The target was a NIPSNAP domain-containing protein from Sinomonas, or possibly one domain of it: MYRLRAVCIVQYGKFREFAGLAKRISDVCEAKGWAKPRLLVPTAGANNEAVLEFEYPDLATLEAENRSQMTDPEFMGPYRESAAYIYPQTARTEIYEDAFDIA

The starting binder was a nanobody, numbered here sequentially along its chain: QVQLVESGGGLVQAGGSLRLSCGASGTIESFVAVGWYRQASGKQRELVASIYSDGTLVYADSVKGRFTISRDNAKNTVYLQMNSLKPEDTAVYYCKATDFEGYHEVDYWGQGTQVTVSS

The predicted pose of the binder on its target:
């Protein structure tokens, strides 16, 4: 199992707007048959941090869906709009593999 | 205490049209999103269309060009206009309103309205 995490810090007072865009990204993913993200926030950790996490069975699926998403205006629209509600210098993408599933 | 009430379902012949309505007890445009979902017998509930507080729309690919979601804020109602209906559109249609309490998604569901499309 592979996990792609889009991590950022949301501006104070802007979580509702950010979450609305994250919900729209999730709905677009469902409409297109792509992996749906989960929105994670820390119970303990960095204040106002938000994580959109996608799960994939393998890297080939991750790469194919990422490529399709980056060229899809319905996905990229809310993705670009979210920049207004975060601190852009905090945005990063991380990819993890589940340690117990390593063959 | 948000209540959602769907109406407009029924039996229709293939190629026909129906308009579903979702009335809300709260202010409909204050939700993050209001959308229509459907569940065919033996299948999982799936997104049909959503309208967001800013007026942005999302449609499932299977209904694009045939279905139109809209909102009338004065009537506190979200509509789903369903044209060129196919037997595959047969399902129970549910209205869903989504909001957030702090970091947690809160979903409100209507009880559903049956749409049956005969060939």
């Amino acid at each position: 199992m592979y996990r792609l995490r889009a991590v950022c810090i949301v501006q104070y007072g802007k979580f509702r707007e950010f979450a609305g865009l994250a919900k729209r990204i999730s709905d677009v993913c469902e409409a297109k048959g792509w992996a749906k993200p989960r929105l994670l926030v820390p119970t303990a950790g960095a204040n106002n941090e938000a994580v959109l996490e996608f799960e994939y069975p393998d890297l080939a699926t991750l790469e194919a869906e990422n490529r399709s998403q980056m060229t899809d205006p319905e996905f990229m629209g809310p993705y670009r709009e979210s920049a207004a509600y975060i601190y852009p210098q905090t945005a990063r993408t991380e990819i993890y593999e589940d340690a117990f599933d390593i063959a | 205490q948000v209540q959602l009430v769907e109406s407009g379902g029924g039996l229709v012949q293939a190629g026909g049209s129906l308009r579903l309505s979702c009335g809300a007890s709260g202010t409909i445009e204050s939700f993050v999103a209001v959308g229509w979902y459907r569940q065919a017998s033996g299948k999982q509930r799936e997104l049909v269309a959503s309208i967001y507080s800013d007026g942005t729309l999302v449609y499932a690919d299977s209904v694009k060009g045939r279905f139109t979601i809209s909102r009338d804020n004065a009537k506190n109602t979200v509509y789903l206009q369903m044209n060129s209906l196919k037997p595959e559109d047969t399902a129970v249609y549910y209205c869903k309103a989504t909001d957030f309490e702090g970091y947690h998604e809160v979903d409100y569901w209507g009880q559903g309205t049956q749409v049956t499309v005969s060939s």

The site was mostly helical. The nanobody's CDR3 met target Phe15, Arg16, Ala19 and the loop residue Val41, while CDR2 lay against target Lys23, Arg24, Asp27 and Val28. Framework residues reached target Glu30 and Glu74. All structures, and all gains or losses in binding, were computed rather than measured. Each mutant was compared with the best design so far, called the parent sequence.

In the V32W/V58W variant, predicted recognition of the target was poorer. Binder Val32 in CDR1 had grazed target Arg16 and Gly20, and Val58 in CDR2 had rested on target Asp27 and Val28. The mutant could not be placed reliably, perhaps because one or both tryptophans were too bulky.

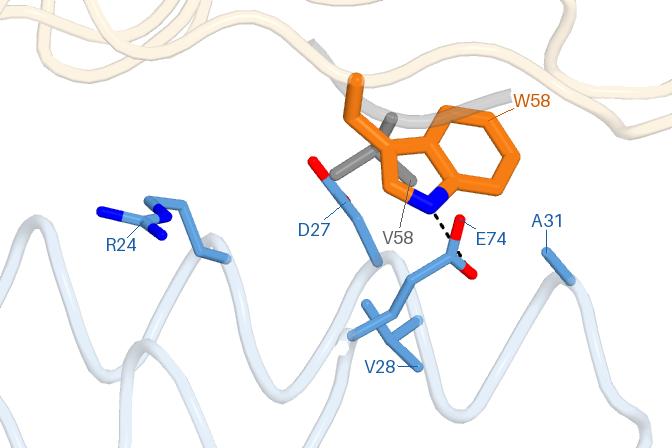
V58W is shown near target Asp27 and Val28, with the old side chain gray, the new one orange and target residues blue. Each close-up shows one of several predicted models, with close polar atoms joined by dashes; only those that persist from model to model count as bonds in the text.

With A33V/S53Q/D54N, predicted binding went up. Binder Ala33 in CDR1 had lacked a steady contact, whereas valine packed on target Lys23. In CDR2, the previously uninvolved position 53 now brushed target Arg16. Asn54 gave up the aspartate's salt bridge to target Arg24 but also removed a negative charge near target Glu81. Binder Tyr52 gained hydrogen bonds to the target backbone, while Thr98 loosened against Lys23. Added packing and reduced repulsion may both have helped, though no replacement was tested alone. This mutant became the parent sequence.

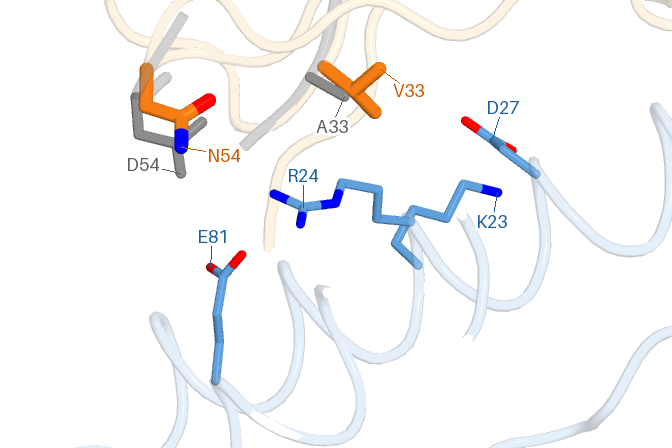
D54N and A33V are shown with target Lys23, Arg24, Asp27 and Glu81.

What E105F did was sharply reduce predicted binding. Binder Glu105 in CDR3 had formed a salt bridge with target Lys23, and the mutant had no dependable pose. Either the lost charge pairing or a poorly fitting ring could have been responsible.

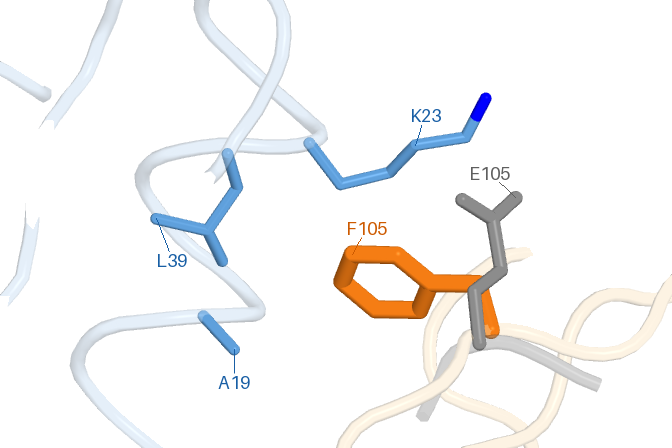
E105F is shown with target Ala19, Lys23 and Leu39.

Bearing Y59Q/D99F/F100Y, the binder was predicted to bind much less strongly. Its Tyr59 in CDR2 had only skimmed target Ala31, but in CDR3 Asp99 had paired with target Arg16 and Phe100 had packed on target Ala19. No convincing complex emerged. Removing the salt bridge was a plausible cost, inseparable here from the other replacements.

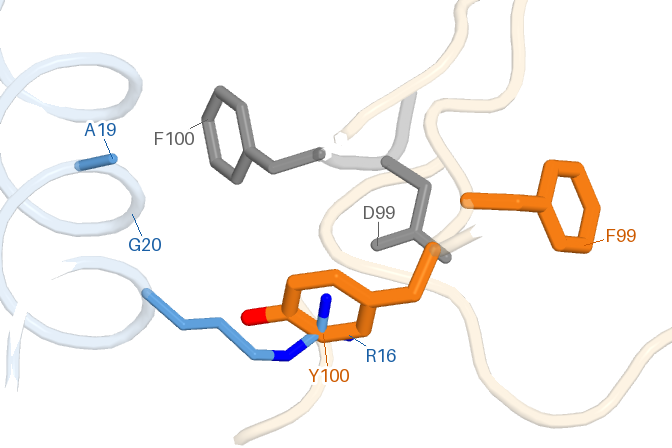
F100Y and D99F are laid onto the parent's pose beside target Arg16, Ala19 and Gly20.

As a variant of the parent sequence, S30K/V33D/Y52Q was a far weaker binder in the model. Binder Ser30 in CDR1 had hydrogen-bonded through its backbone to target Arg16, Val33 had packed on Lys23, and Tyr52 had covered Lys23 and Arg24 while hydrogen-bonding to Asp27. The mutant's position was uncertain. It probably suffered from trading packing surfaces for polar groups, and its new lysine may have been repelled by Arg16.

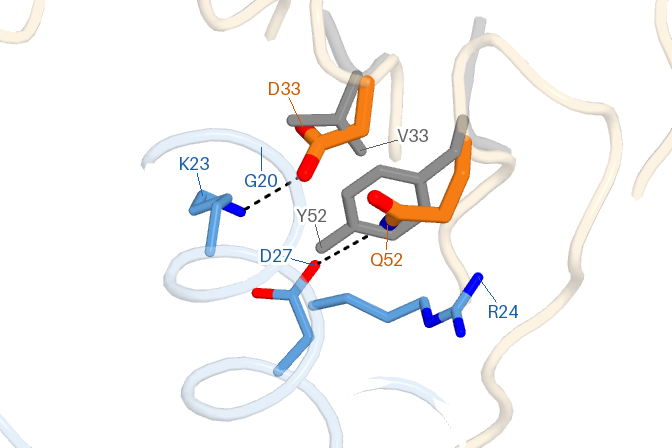
Y52Q and V33D are shown with target Gly20, Lys23, Arg24 and Asp27.

In the F100M/Y103F variant, computed recognition was much poorer. These CDR3 residues had covered a nonpolar patch, Phe100 on target Ala19 and Tyr103 on target Phe15 and Val41. Both replacements were hydrophobic, yet no reliable pose remained, suggesting that the ring at 100, the hydroxyl at 103, or both mattered.

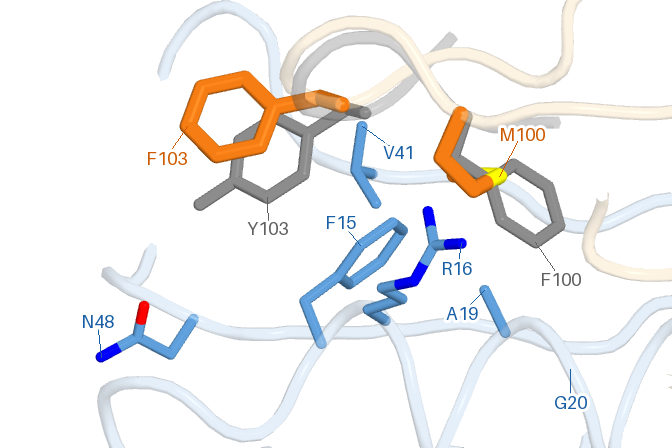
Y103F and F100M are laid onto the parent's pose near target Phe15, Ala19 and Val41.

With V58Y/F100Y, predicted binding went down steeply. Binder Val58 had fitted against target Asp27 and Val28, and Phe100 against Ala19. The mutant could not be confidently positioned. A large ring at 58 and an added hydroxyl at 100 were both possible causes.

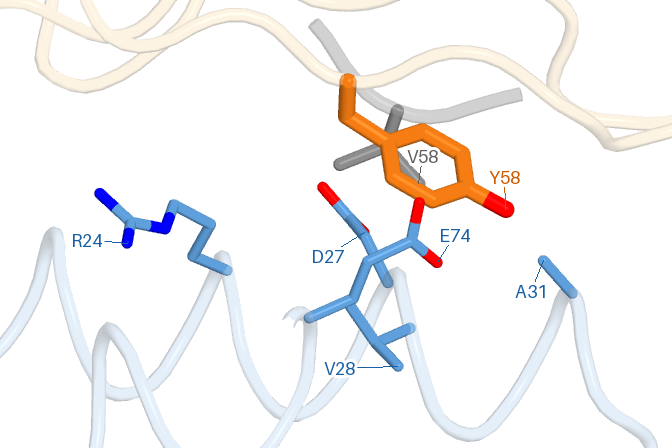
V58Y is shown with target Arg24, Asp27, Val28, Ala31 and Glu74.

The effect of K96A was to reduce predicted binding greatly. Binder Lys96 in CDR3 had sat close to target Lys23, so removing its charge might have seemed helpful, but the model lost any dependable pose. The contacts did not explain this. The lysine may have supported the shape of its own loop.

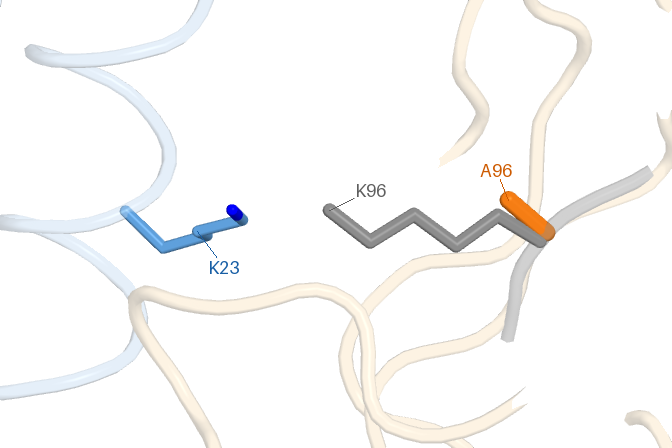
K96A is laid onto the parent's pose beside target Lys23.

Carrying Y52Q/Q53Y/G102L, the binder was expected to bind far less strongly. Its Gln53 and CDR3 Gly102 had only brushed target Arg16 and Phe15, respectively, whereas Tyr52 had engaged Lys23, Arg24 and Asp27. No trustworthy arrangement was found. Losing the ring at 52 was again a suspect, although leucine could also have strained a loop that relied on glycine's flexibility.

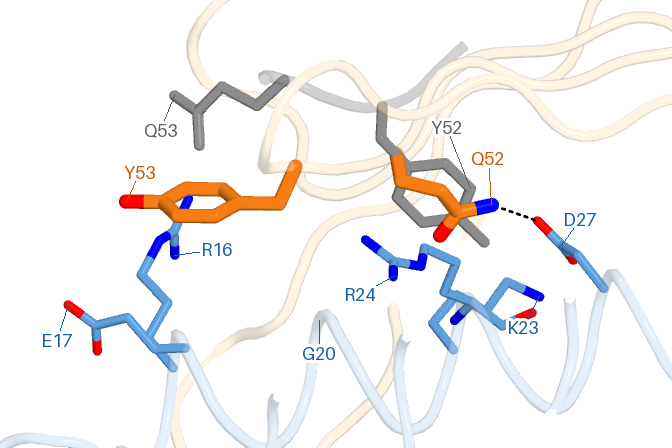
Y52Q and Q53Y are shown near target Arg16, Lys23, Arg24 and Asp27.

Relative to the parent sequence, Y52F was predicted to be a much stronger binder. Binder Tyr52 had hydrogen-bonded to target Asp27 and to the backbone of Lys23 and Arg24. Phenylalanine gave up those bonds and packed against the same residues, while binder Phe100 gained contact with target Gly20. Lysine and arginine have long hydrocarbon stems that suit an aromatic ring, and the hydroxyl had apparently cost more to bury than its bonds repaid. The replacement was carried forward.

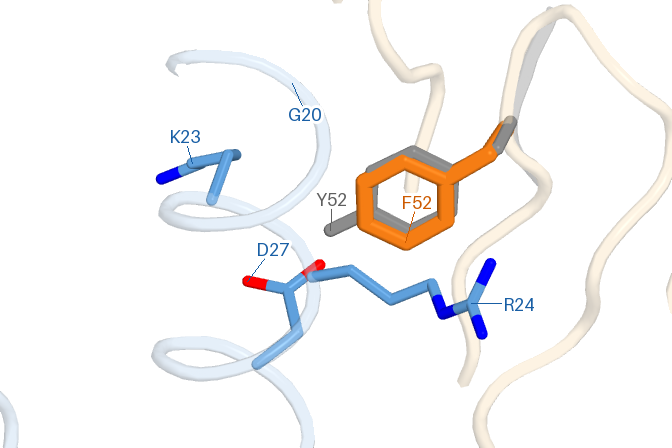
Y52F is shown with target Gly20, Lys23, Arg24 and Asp27.

In the L57P/T98F variant, modelled recognition was better. Neither leucine nor proline at CDR2 position 57 made steady target contact. In CDR3, Thr98 had scarcely reached target Lys23, whereas phenylalanine packed on it. Binder Phe100 shifted from target Gly20 onto Phe15 and Arg16. The gain came despite losing both the hydrogen bond from binder Thr56 to Arg24 and the salt bridge from binder Glu105 to Lys23, so that bridge was not indispensable. The new packing probably helped, though proline may also have stiffened its loop. Both replacements entered the parent sequence.

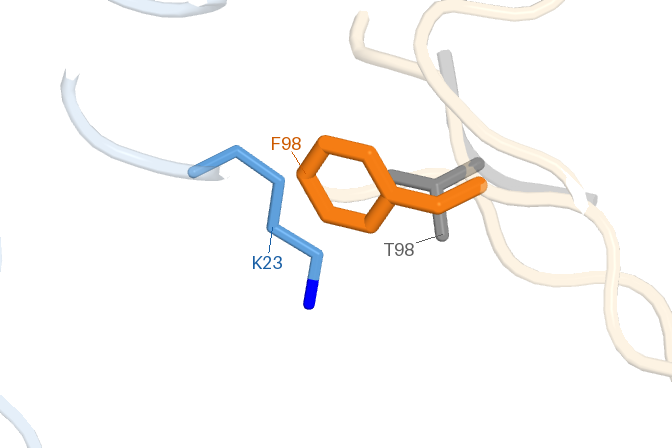
T98F is shown with target Lys23.

With S50Y/F52Y, computed binding fell a long way. Binder Ser50 in CDR2 had hydrogen-bonded to target Asp27, which Phe52 also packed against. The mutant had no credible pose. Restoring the hydroxyl at 52 reversed an earlier gain, and a tyrosine in place of the small serine may have crowded the same spot.

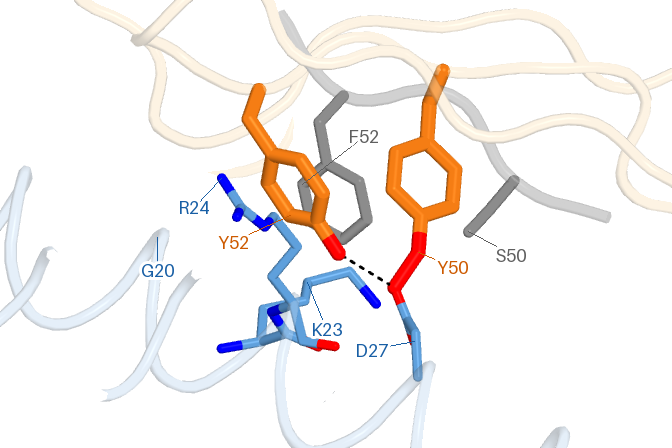
F52Y and S50Y are shown with target Gly20, Lys23, Arg24 and Asp27.

What F100Y did on its own was reduce predicted binding. Binder Phe100 had packed on target Phe15, Arg16 and Ala19. Tyrosine stayed on Ala19 and hydrogen-bonded to its backbone, but lost the packing on Phe15 and Arg16. As at position 52, a hydroxyl's bond seemed worth less than a well-seated nonpolar ring.

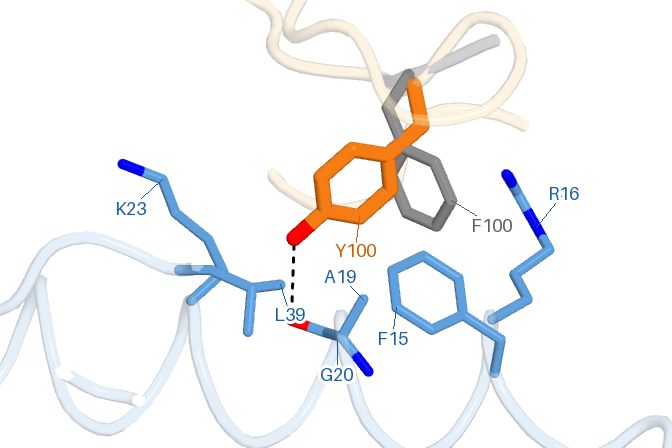
F100Y is shown near target Phe15, Arg16, Ala19 and Gly20.

Bearing F52H/T56D/F100D, the binder was predicted to hold the target much less strongly. Its Phe52 and Phe100 had supplied broad packing along the helix, and Thr56 in CDR2 had rested on target Arg24. The complex could not be modelled with confidence. Although aspartates could in principle pair with the nearby arginines, any such attraction apparently failed to make up for the lost nonpolar surface.

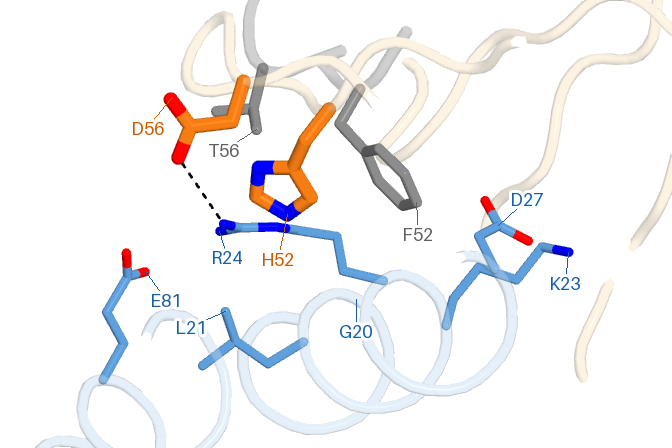
F52H and T56D are shown near target Lys23, Arg24, Asp27 and Glu81.

As a variant of the parent sequence, V58I/G102A was computed to be a far weaker binder. Binder Val58 had packed on target Asp27 and Val28, and Gly102 had grazed Phe15. The mutant adopted a different pose, with Ile58 on target Leu59 and Ala60, and Ala102 on target Tyr79. Each replacement added only one carbon, suggesting that at least one position had little room or conformational freedom to spare.

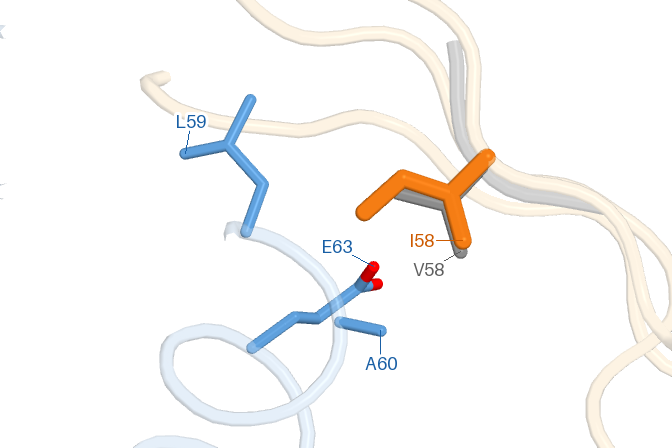
V58I is shown near target Leu59, Ala60 and Glu63, with the old binder laid onto the new pose.

In the V58L variant, predicted recognition was poorer. Leucine kept valine's contacts with target Asp27 and Val28 and also reached Ala31, as did framework Leu47 of the binder. However, Leu47 lost its backbone hydrogen bond to target Glu30, and binder Phe52 came off Lys23. The longer side chain seemed to displace its neighbors, consistent with the losses in every mutant that enlarged position 58.

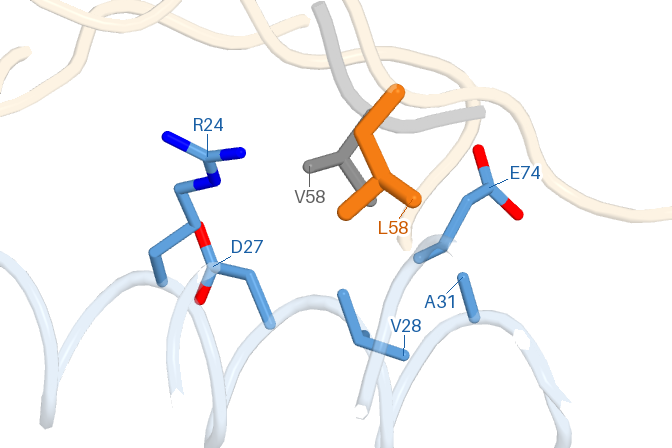
V58L is shown with target Arg24, Asp27, Val28, Ala31 and Glu74.

The best design overall carried A33V/Y52F/S53Q/D54N/L57P/T98F. It had a confidently modelled interface and was predicted to bind far better than the starting nanobody: QVQLVESGGGLVQAGGSLRLSCGASGTIESFVVVGWYRQASGKQRELVASIFQNGTPVYADSVKGRFTISRDNAKNTVYLQMNSLKPEDTAVYYCKAFDFEGYHEVDYWGQGTQVTVSS

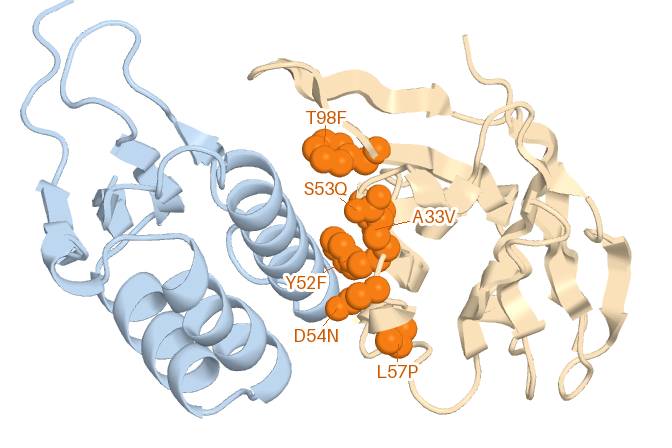
The final complex is shown with the target pale blue, the binder pale orange and the side chains changed from the start as orange spheres.

For this target, the predictions favored nonpolar packing along a helix rich in charged residues. Binder Val32, Val33, Phe52 and Phe98 gathered around target Lys23, with Phe52 extending to Arg24 and Asp27. Phe100 and Tyr103 covered the patch formed by target Phe15, Arg16, Ala19 and Val41. Phenylalanine was preferred to tyrosine at both 52 and 100, and a compact valine at 58 suited target Asp27 and Val28.

Polar contacts framed this core, with binder Ser50 meeting target Asp27, Asp99 meeting Arg16, the Leu47 backbone meeting Glu30, and framework Asp61 and Lys64 meeting Lys32 and Glu74, although none was tested alone. The predictions favored keeping Lys96 despite its like-charged neighbor and avoiding phenylalanine at 105, larger residues at 58, and polar replacements at 52 or 100. On the weaker evidence of combined replacements, they also favored keeping Ser50 and Gly102 small.